Student: This site has a tryptophan in one of its loops. How does a nanobody fit around it? The target is ubiquitin-like protein 5: MIEVVCNDRLGKKARIKCNTDDTIRDLKKLIAAQTGTRWNKIVLKKWYTIFKDHISLGDYEIHYGMNLELYYQKNRIPSSCPSPSSHPHFPH

The starting nanobody is: EVQLVESGGGLVQPGGSLRLSCAASGFTFSDYSMSWVRQAPGKGLEWVSYITRKGRVINYADSVKGRFTISRDNSKNTLYLQMNSLRAEDTASYYCARPNDYTPSFDVWGQGTLVTVSS

Predicted structure:
Amino acid sequence: MIEVVCNDRLGKKARIKCNTDDTIRDLKKLIAAQTGTRWNKIVLKKWYTIFKDHISLGDYEIHYGMNLELYYQKNRIPSSCPSPSSHPHFPH
Amino acid sequence: EVQLVESGGGLVQPGGSLRLSCAASGFTFSDYSMSWVRQAPGKGLEWVSYITRKGRVINYADSVKGRFTISRDNSKNTLYLQMNSLRAEDTASYYCARPNDYTPSFDVWGQGTLVTVSS
Repeated sequence: MIEVVCNDRLGKKARIKCNTDDTIRDLKKLIAAQTGTRWNKIVLKKWYTIFKDHISLGDYEIHYGMNLELYYQKNRIPSSCPSPSSHPHFPH
Repeated sequence: EVQLVESGGGLVQPGGSLRLSCAASGFTFSDYSMSWVRQAPGKGLEWVSYITRKGRVINYADSVKGRFTISRDNSKNTLYLQMNSLRAEDTASYYCARPNDYTPSFDVWGQGTLVTVSS
């Protein structure tokens, strides 16, 4: 049993309890139940990885407390790098 | 205490290869995903590659796909970047960096190793 934090682009956080054996599709269904949307309209992303439905959370190495980015299919999915906001020029 | 130390940079001709190493200390290396980030002279930071804790998920910037290979050896606390088919635009200081899986930031950086690709 792990808990993941799904953040949408409006800053809303959803905390979802799940298992590492669950698929991304299973996680999307849990999110959909909480948000009232269709699971197949949900896109989950972390850093540069867009998660595919049929793969397990464990295979993606998703772990307790991990923040996942939540998008809906009708929205443009940003192609983005992680921000080095705390250390933009040099690491200290 | 927590340290990342890069090595393996140098001068290489276009089309050449280099292998960078990043030695980690002061933390449990196998508990963290890792990234390579580079900075060309006079330019901003550019993310290069990312690897998860066990290496099951690997991502590359489009500019390096097919030429660079990230890997890790958790028994040696070491991150690697194999750079093949090097181009002048790959000239940069290369940093290993520890992503924070709980916030969208890098919380540990190395001091960098310089790679110069020129004829």

Tutor: Its CDR2 and CDR3 loops both meet that tryptophan, target W47, and CDR2 also wraps around target E61. Numbering is sequential along each chain, and the binder has its own W47. All structures and outcomes here are computed, not measured.

Student: Binder P99, in CDR3, rests against target W47. What does P99M do?

Tutor: It brings a predicted gain and becomes the working design. Methionine keeps that contact, and binder Y50 and N59 add hydrogen bonds to target T49 and the Y48 backbone. A longer, flexible side chain may fit the indole ring better.

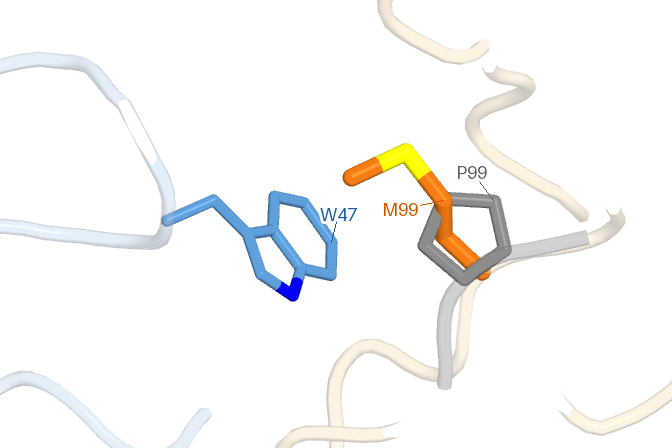
P99M beside target W47, with the old side chain gray, the new one orange and target residues blue. Dashes in these pictures mark polar contacts in a single prediction; the discussion ignores those that don't recur across predictions.

Student: And V57P+P104K? In CDR2, V57 touches target Y60, while P104 in CDR3 grazes target W47.

Tutor: The predicted loss is large, and no reliable binding pose emerges. Proline could distort CDR2, or lysine could be repelled by target K46.

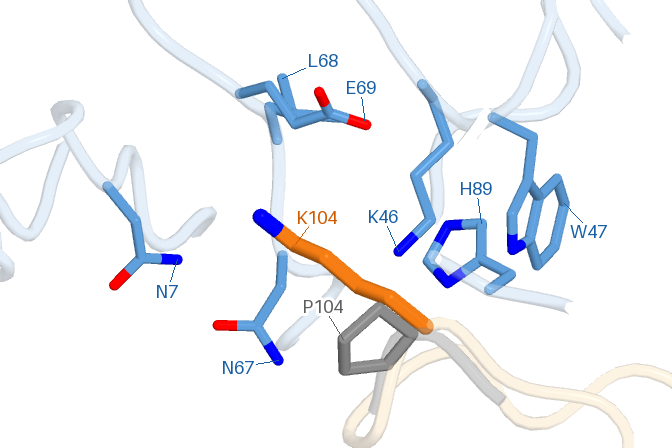
P104K near target K46, W47 and N67.

Student: S33, in CDR1, also lies against target W47. How does S33V fare?

Tutor: It is predicted to be very harmful, leaving no convincing complex. There may be too little room for a branched side chain.

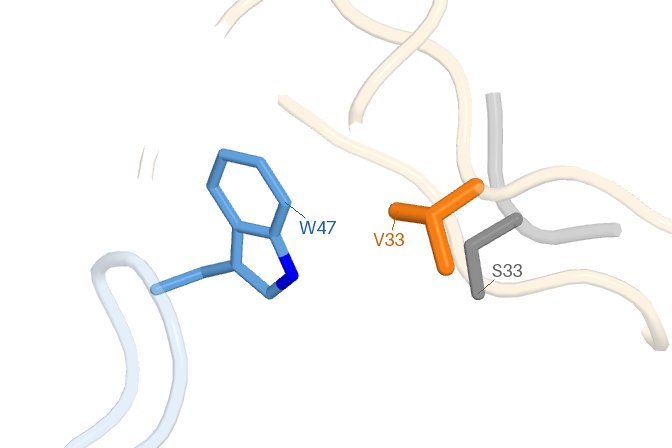
S33V beside target W47.

Student: What about M99L, given that methionine leans on target W47?

Tutor: That is a predicted loss. Leucine still touches the ring, but binder Y50 loses its hydrogen bond to target T49. Shape seems to matter as well as hydrophobicity.

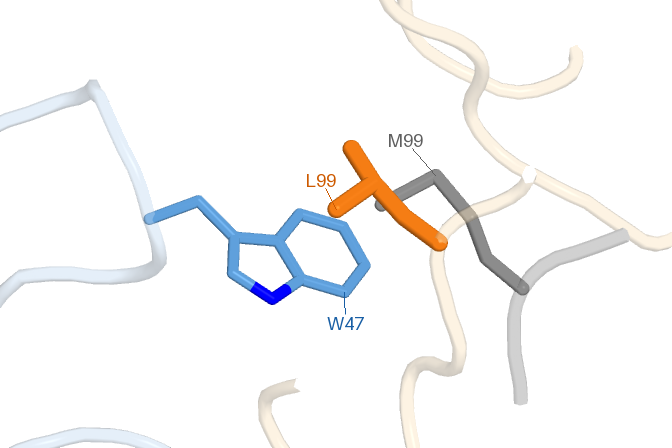
M99L beside target W47.

Student: R56, in CDR2, lies along target D59 and E61 and hydrogen-bonds to the G58 backbone. What happens with R56E?

Tutor: A large predicted loss follows, with no dependable pose. Placing a carboxylate beside two acidic target residues probably causes repulsion.

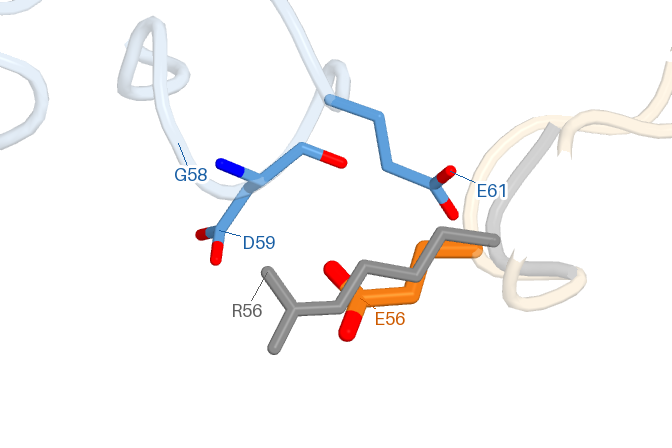
R56E with target G58, D59 and E61.

Student: Take R53Q+Y102R. In CDR2, R53 bonds to target E61 and H63. In CDR3, Y102 touches target G65 and bonds to N67 through its backbone.

Tutor: The pair is predicted to be harmful. Glutamine keeps both hydrogen bonds but stops packing against H63, and arginine only brushes target K46 and N67. Either loss of fit could be responsible.

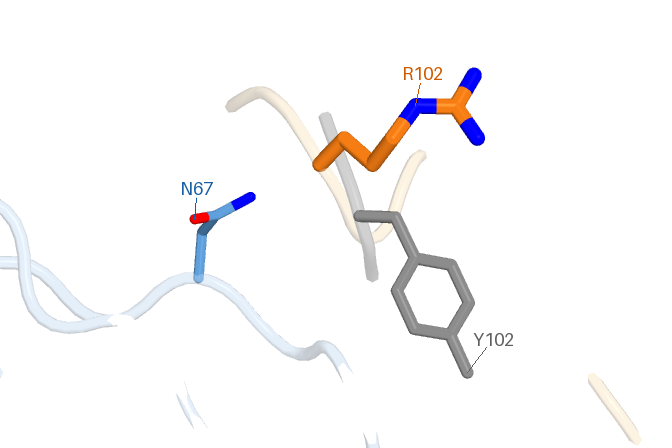
Y102R near target N67.

Student: G55, in CDR2, binds target E61 through its backbone. How about G55L?

Tutor: It is predicted to be harmless, with no real change, so glycine stays. The bond survives, presumably because it needs no particular side chain.

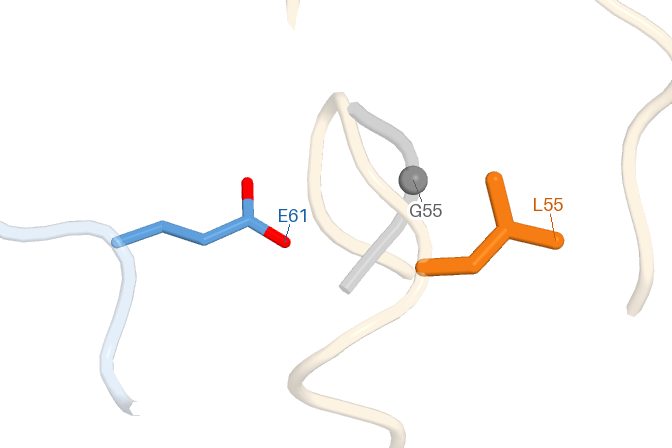
G55L beside target E61.

Student: Consider K54H+P104N. K54, in CDR2, lies against target E61 and gives it a backbone hydrogen bond, while P104 skims target W47.

Tutor: This predicted gain makes both mutations part of the working design. Histidine preserves the E61 contacts, asparagine hydrogen-bonds to target K46, and binder Y102 bonds to the target's Y64 backbone. Giving K46 a polar partner plausibly helps, though neither mutation can be credited alone.

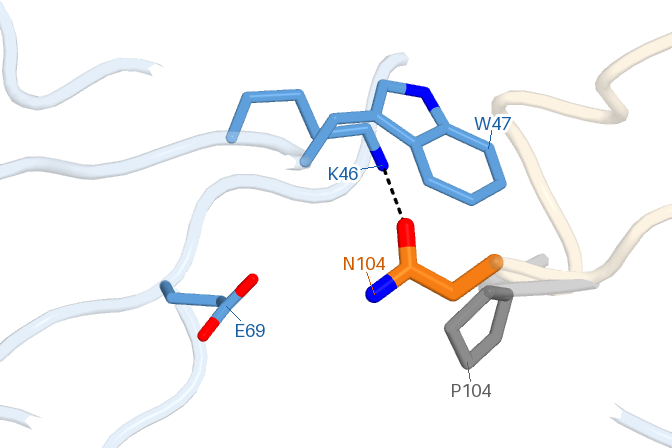
P104N among target K46, W47 and E69.

Student: What does M99P do in this setting, where methionine still meets target W47?

Tutor: Restoring proline is predicted to be very harmful. It touches the ring too, but binder Y50 and Y102 lose their bonds to target T49 and Y64. Methionine may help seat the neighbouring loops.

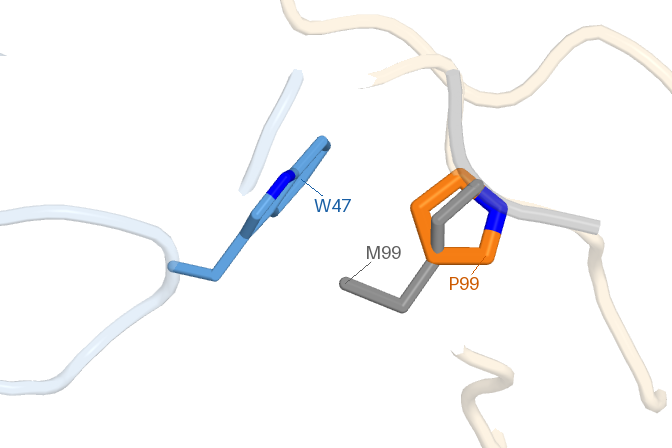
M99P beside target W47.

Student: And H54R+M99N, changing residues that contact target E61 and W47 respectively?

Tutor: Together they give a large predicted loss. Both contacts persist and some new ones appear, but hydrogen bonds to target Y48, T49 and Y64 vanish. Asparagine may be too short and polar for the indole, although arginine could share the blame.

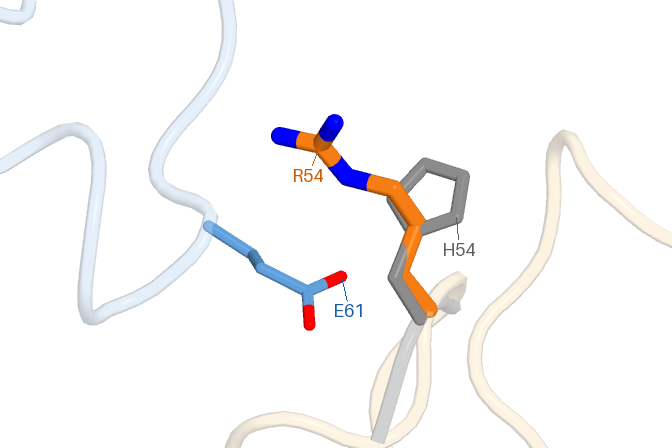
H54R beside target E61.

Student: T52, in CDR2, hydrogen-bonds to target E61, and F106, in CDR3, touches target W47 and P84. What of T52V+F106M?

Tutor: No credible complex forms, a large predicted loss. Valine lacks the hydroxyl for E61 and methionine lacks the flat ring, so either could explain it.

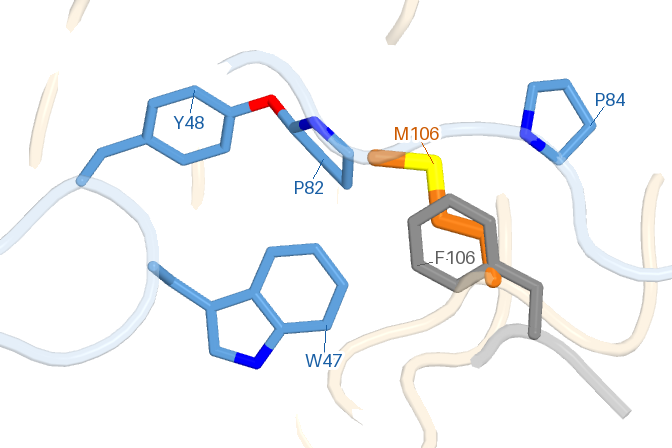
F106M among target W47, Y48, P82 and P84.

Student: Then T52D+Y102F? Besides the T52 bond to target E61, this involves Y102, which lies on target H63 and G65 and bonds to Y64 and N67.

Tutor: These are predicted to be very harmful, and the pose is unreliable. Aspartate would probably repel E61, and phenylalanine has no hydroxyl to offer the Y64 backbone.

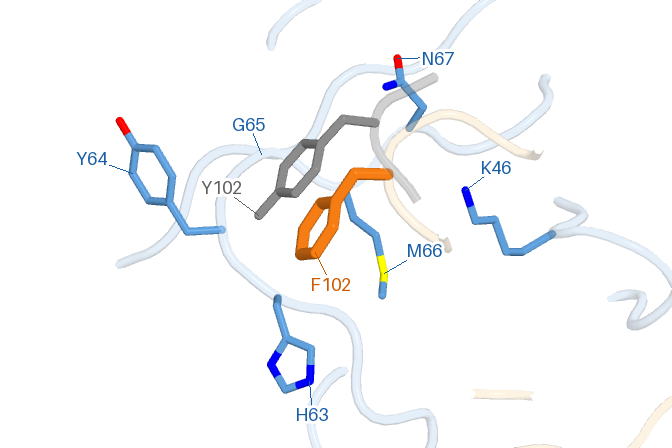
Y102F near target H63, Y64, G65 and N67.

Student: How does Y50W+Y102D turn out? Y50, in CDR2, touches target W47 and Y48 and bonds to T49, and Y102 has the contacts just described.

Tutor: The result is a predicted loss. Tryptophan keeps the aromatic contacts without the T49 bond, while aspartate hardly reaches N67. Uncovering H63 and G65 may be part of the cost.

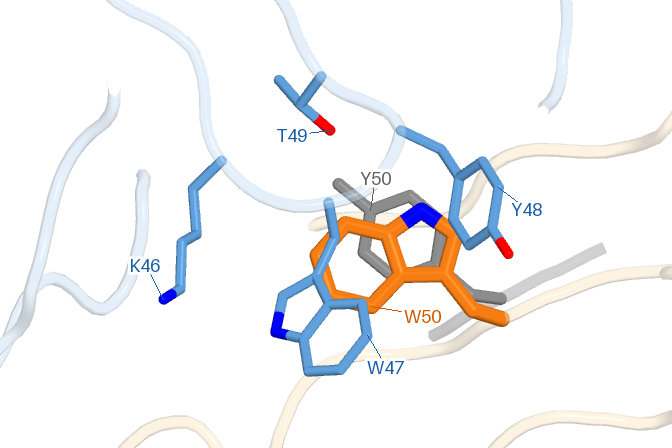
Y50W with target K46, W47, Y48 and T49.

Student: What about Y50A+D101S? Y50 adjoins target W47, Y48 and T49. D101, in CDR3, touches target M66 and hydrogen-bonds to K46, W47 and H63.

Tutor: Here the predicted loss is large. Alanine reaches only Y48, serine keeps only the backbone bond to K46, and binder T52 and R53 lose bonds to target E61 and H63. Shrinking both side chains likely leaves W47 poorly enclosed.

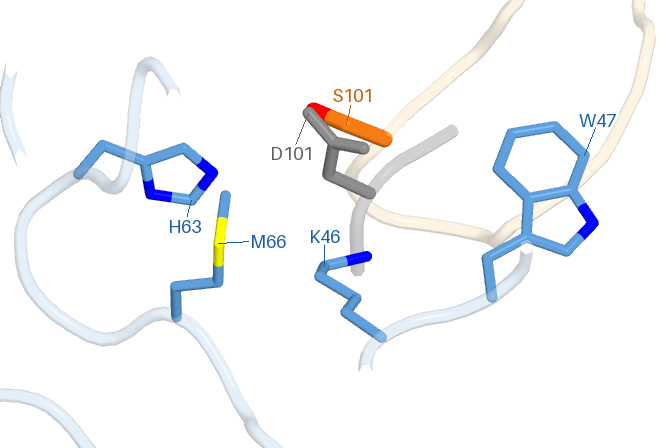
D101S among target K46, W47, H63 and M66.

Student: T52 and N104 hydrogen-bond to target E61 and K46 respectively. What does T52S+N104D do?

Tutor: It is predicted to be helpful, and both mutations enter the working design. Serine keeps the E61 bond, aspartate forms a salt bridge with K46, and binder R56 forms one with E61. Better charge pairing is a likely reason, though the mutations' shares are unknown. Binder Y50 loses its bond to target T49, so that bond seems dispensable.

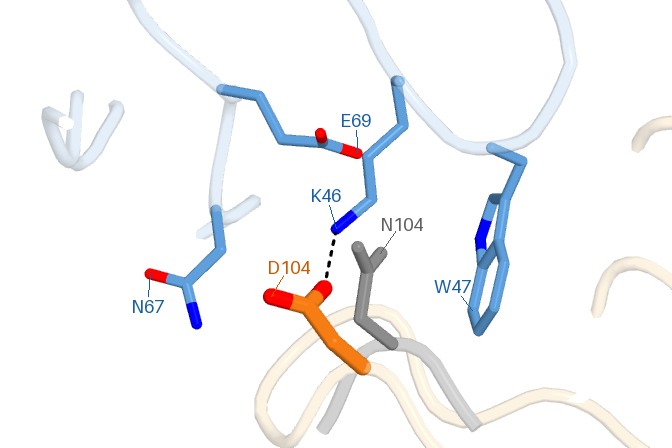
N104D with target K46, W47, N67 and E69.

Student: And M99E+Y102L, where methionine meets target W47 and tyrosine meets target H63, G65 and N67?

Tutor: The combination is predicted to be very harmful, with no trustworthy pose. Burying a charge against the indole could be costly, as could losing the tyrosine ring.

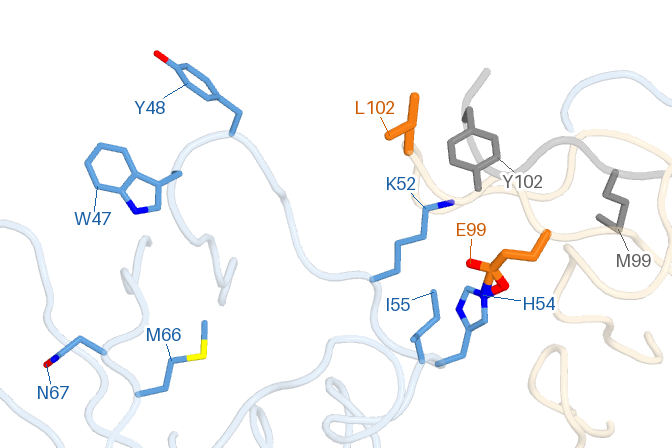
M99E+Y102L near target W47, Y48, M66 and N67.

Student: What happens with D101E+Y102R? D101 bonds to target K46, W47, H63 and N67, and Y102 covers target H63 and G65.

Tutor: A predicted loss results. Glutamate retains only a contact with W47 and a bond to H63, and arginine finds no stable partner. The extra carbon may misplace the carboxylate, but the arginine confounds that reading.

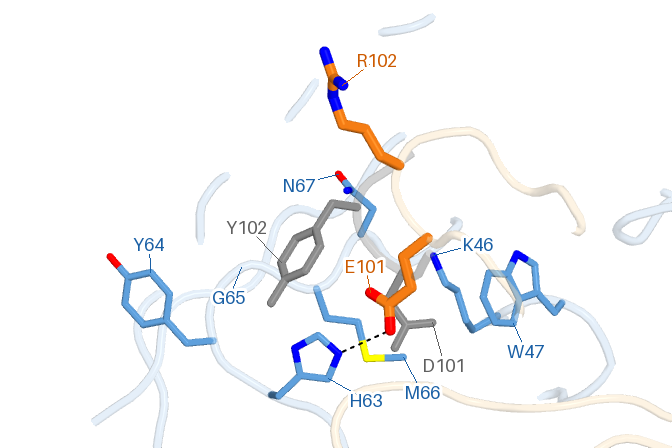
D101E+Y102R among target K46, W47, H63, G65 and N67.

Student: Which design is best overall?

Tutor: The one carrying T52S+K54H+M99M's methionine, that is, T52S+K54H+P99M+P104D relative to the start. Its predicted gain is large and its modelled interface is confident: EVQLVESGGGLVQPGGSLRLSCAASGFTFSDYSMSWVRQAPGKGLEWVSYISRHGRVINYADSVKGRFTISRDNSKNTLYLQMNSLRAEDTASYYCARMNDYTDSFDVWGQGTLVTVSS

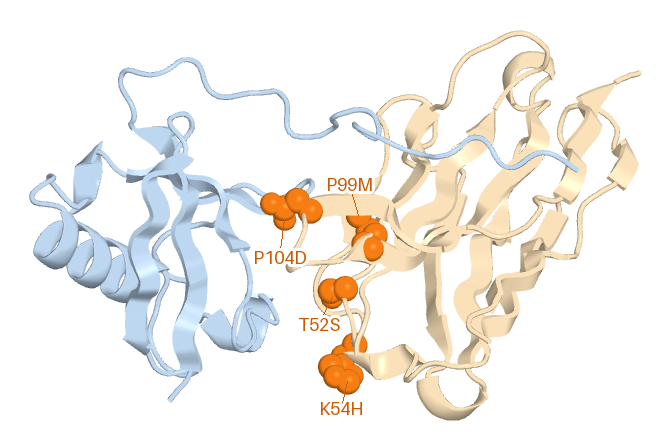
The final complex, with the target pale blue, the binder pale orange and the changed side chains as orange spheres.

Student: So what does this target want from a binder?

Tutor: The predictions favor enclosing target W47 with binder Y50, M99 and F106, with a small serine at 33. At 99, methionine does better than proline or leucine. Around target E61, they favor backbone hydrogen bonds from binder residues 53 to 56, a small hydroxyl side chain at 52 and arginine at 56, while 55 tolerates more bulk.

Target K46 appears to suit an aspartate at 104. Binder D101 and Y102 hold the stretch from target H63 to N67, and every design replacing either is a predicted loss, though always alongside another mutation. Binder N59 bonds to target Y48 and T49, and framework residues meet the target's tail at P84 and H87.

The predictions argue most directly against an acid at 56 and branching at 33. From paired mutations, they also suggest avoiding an acid at 52, a positive charge at 104, proline at 57 and polar side chains at 99.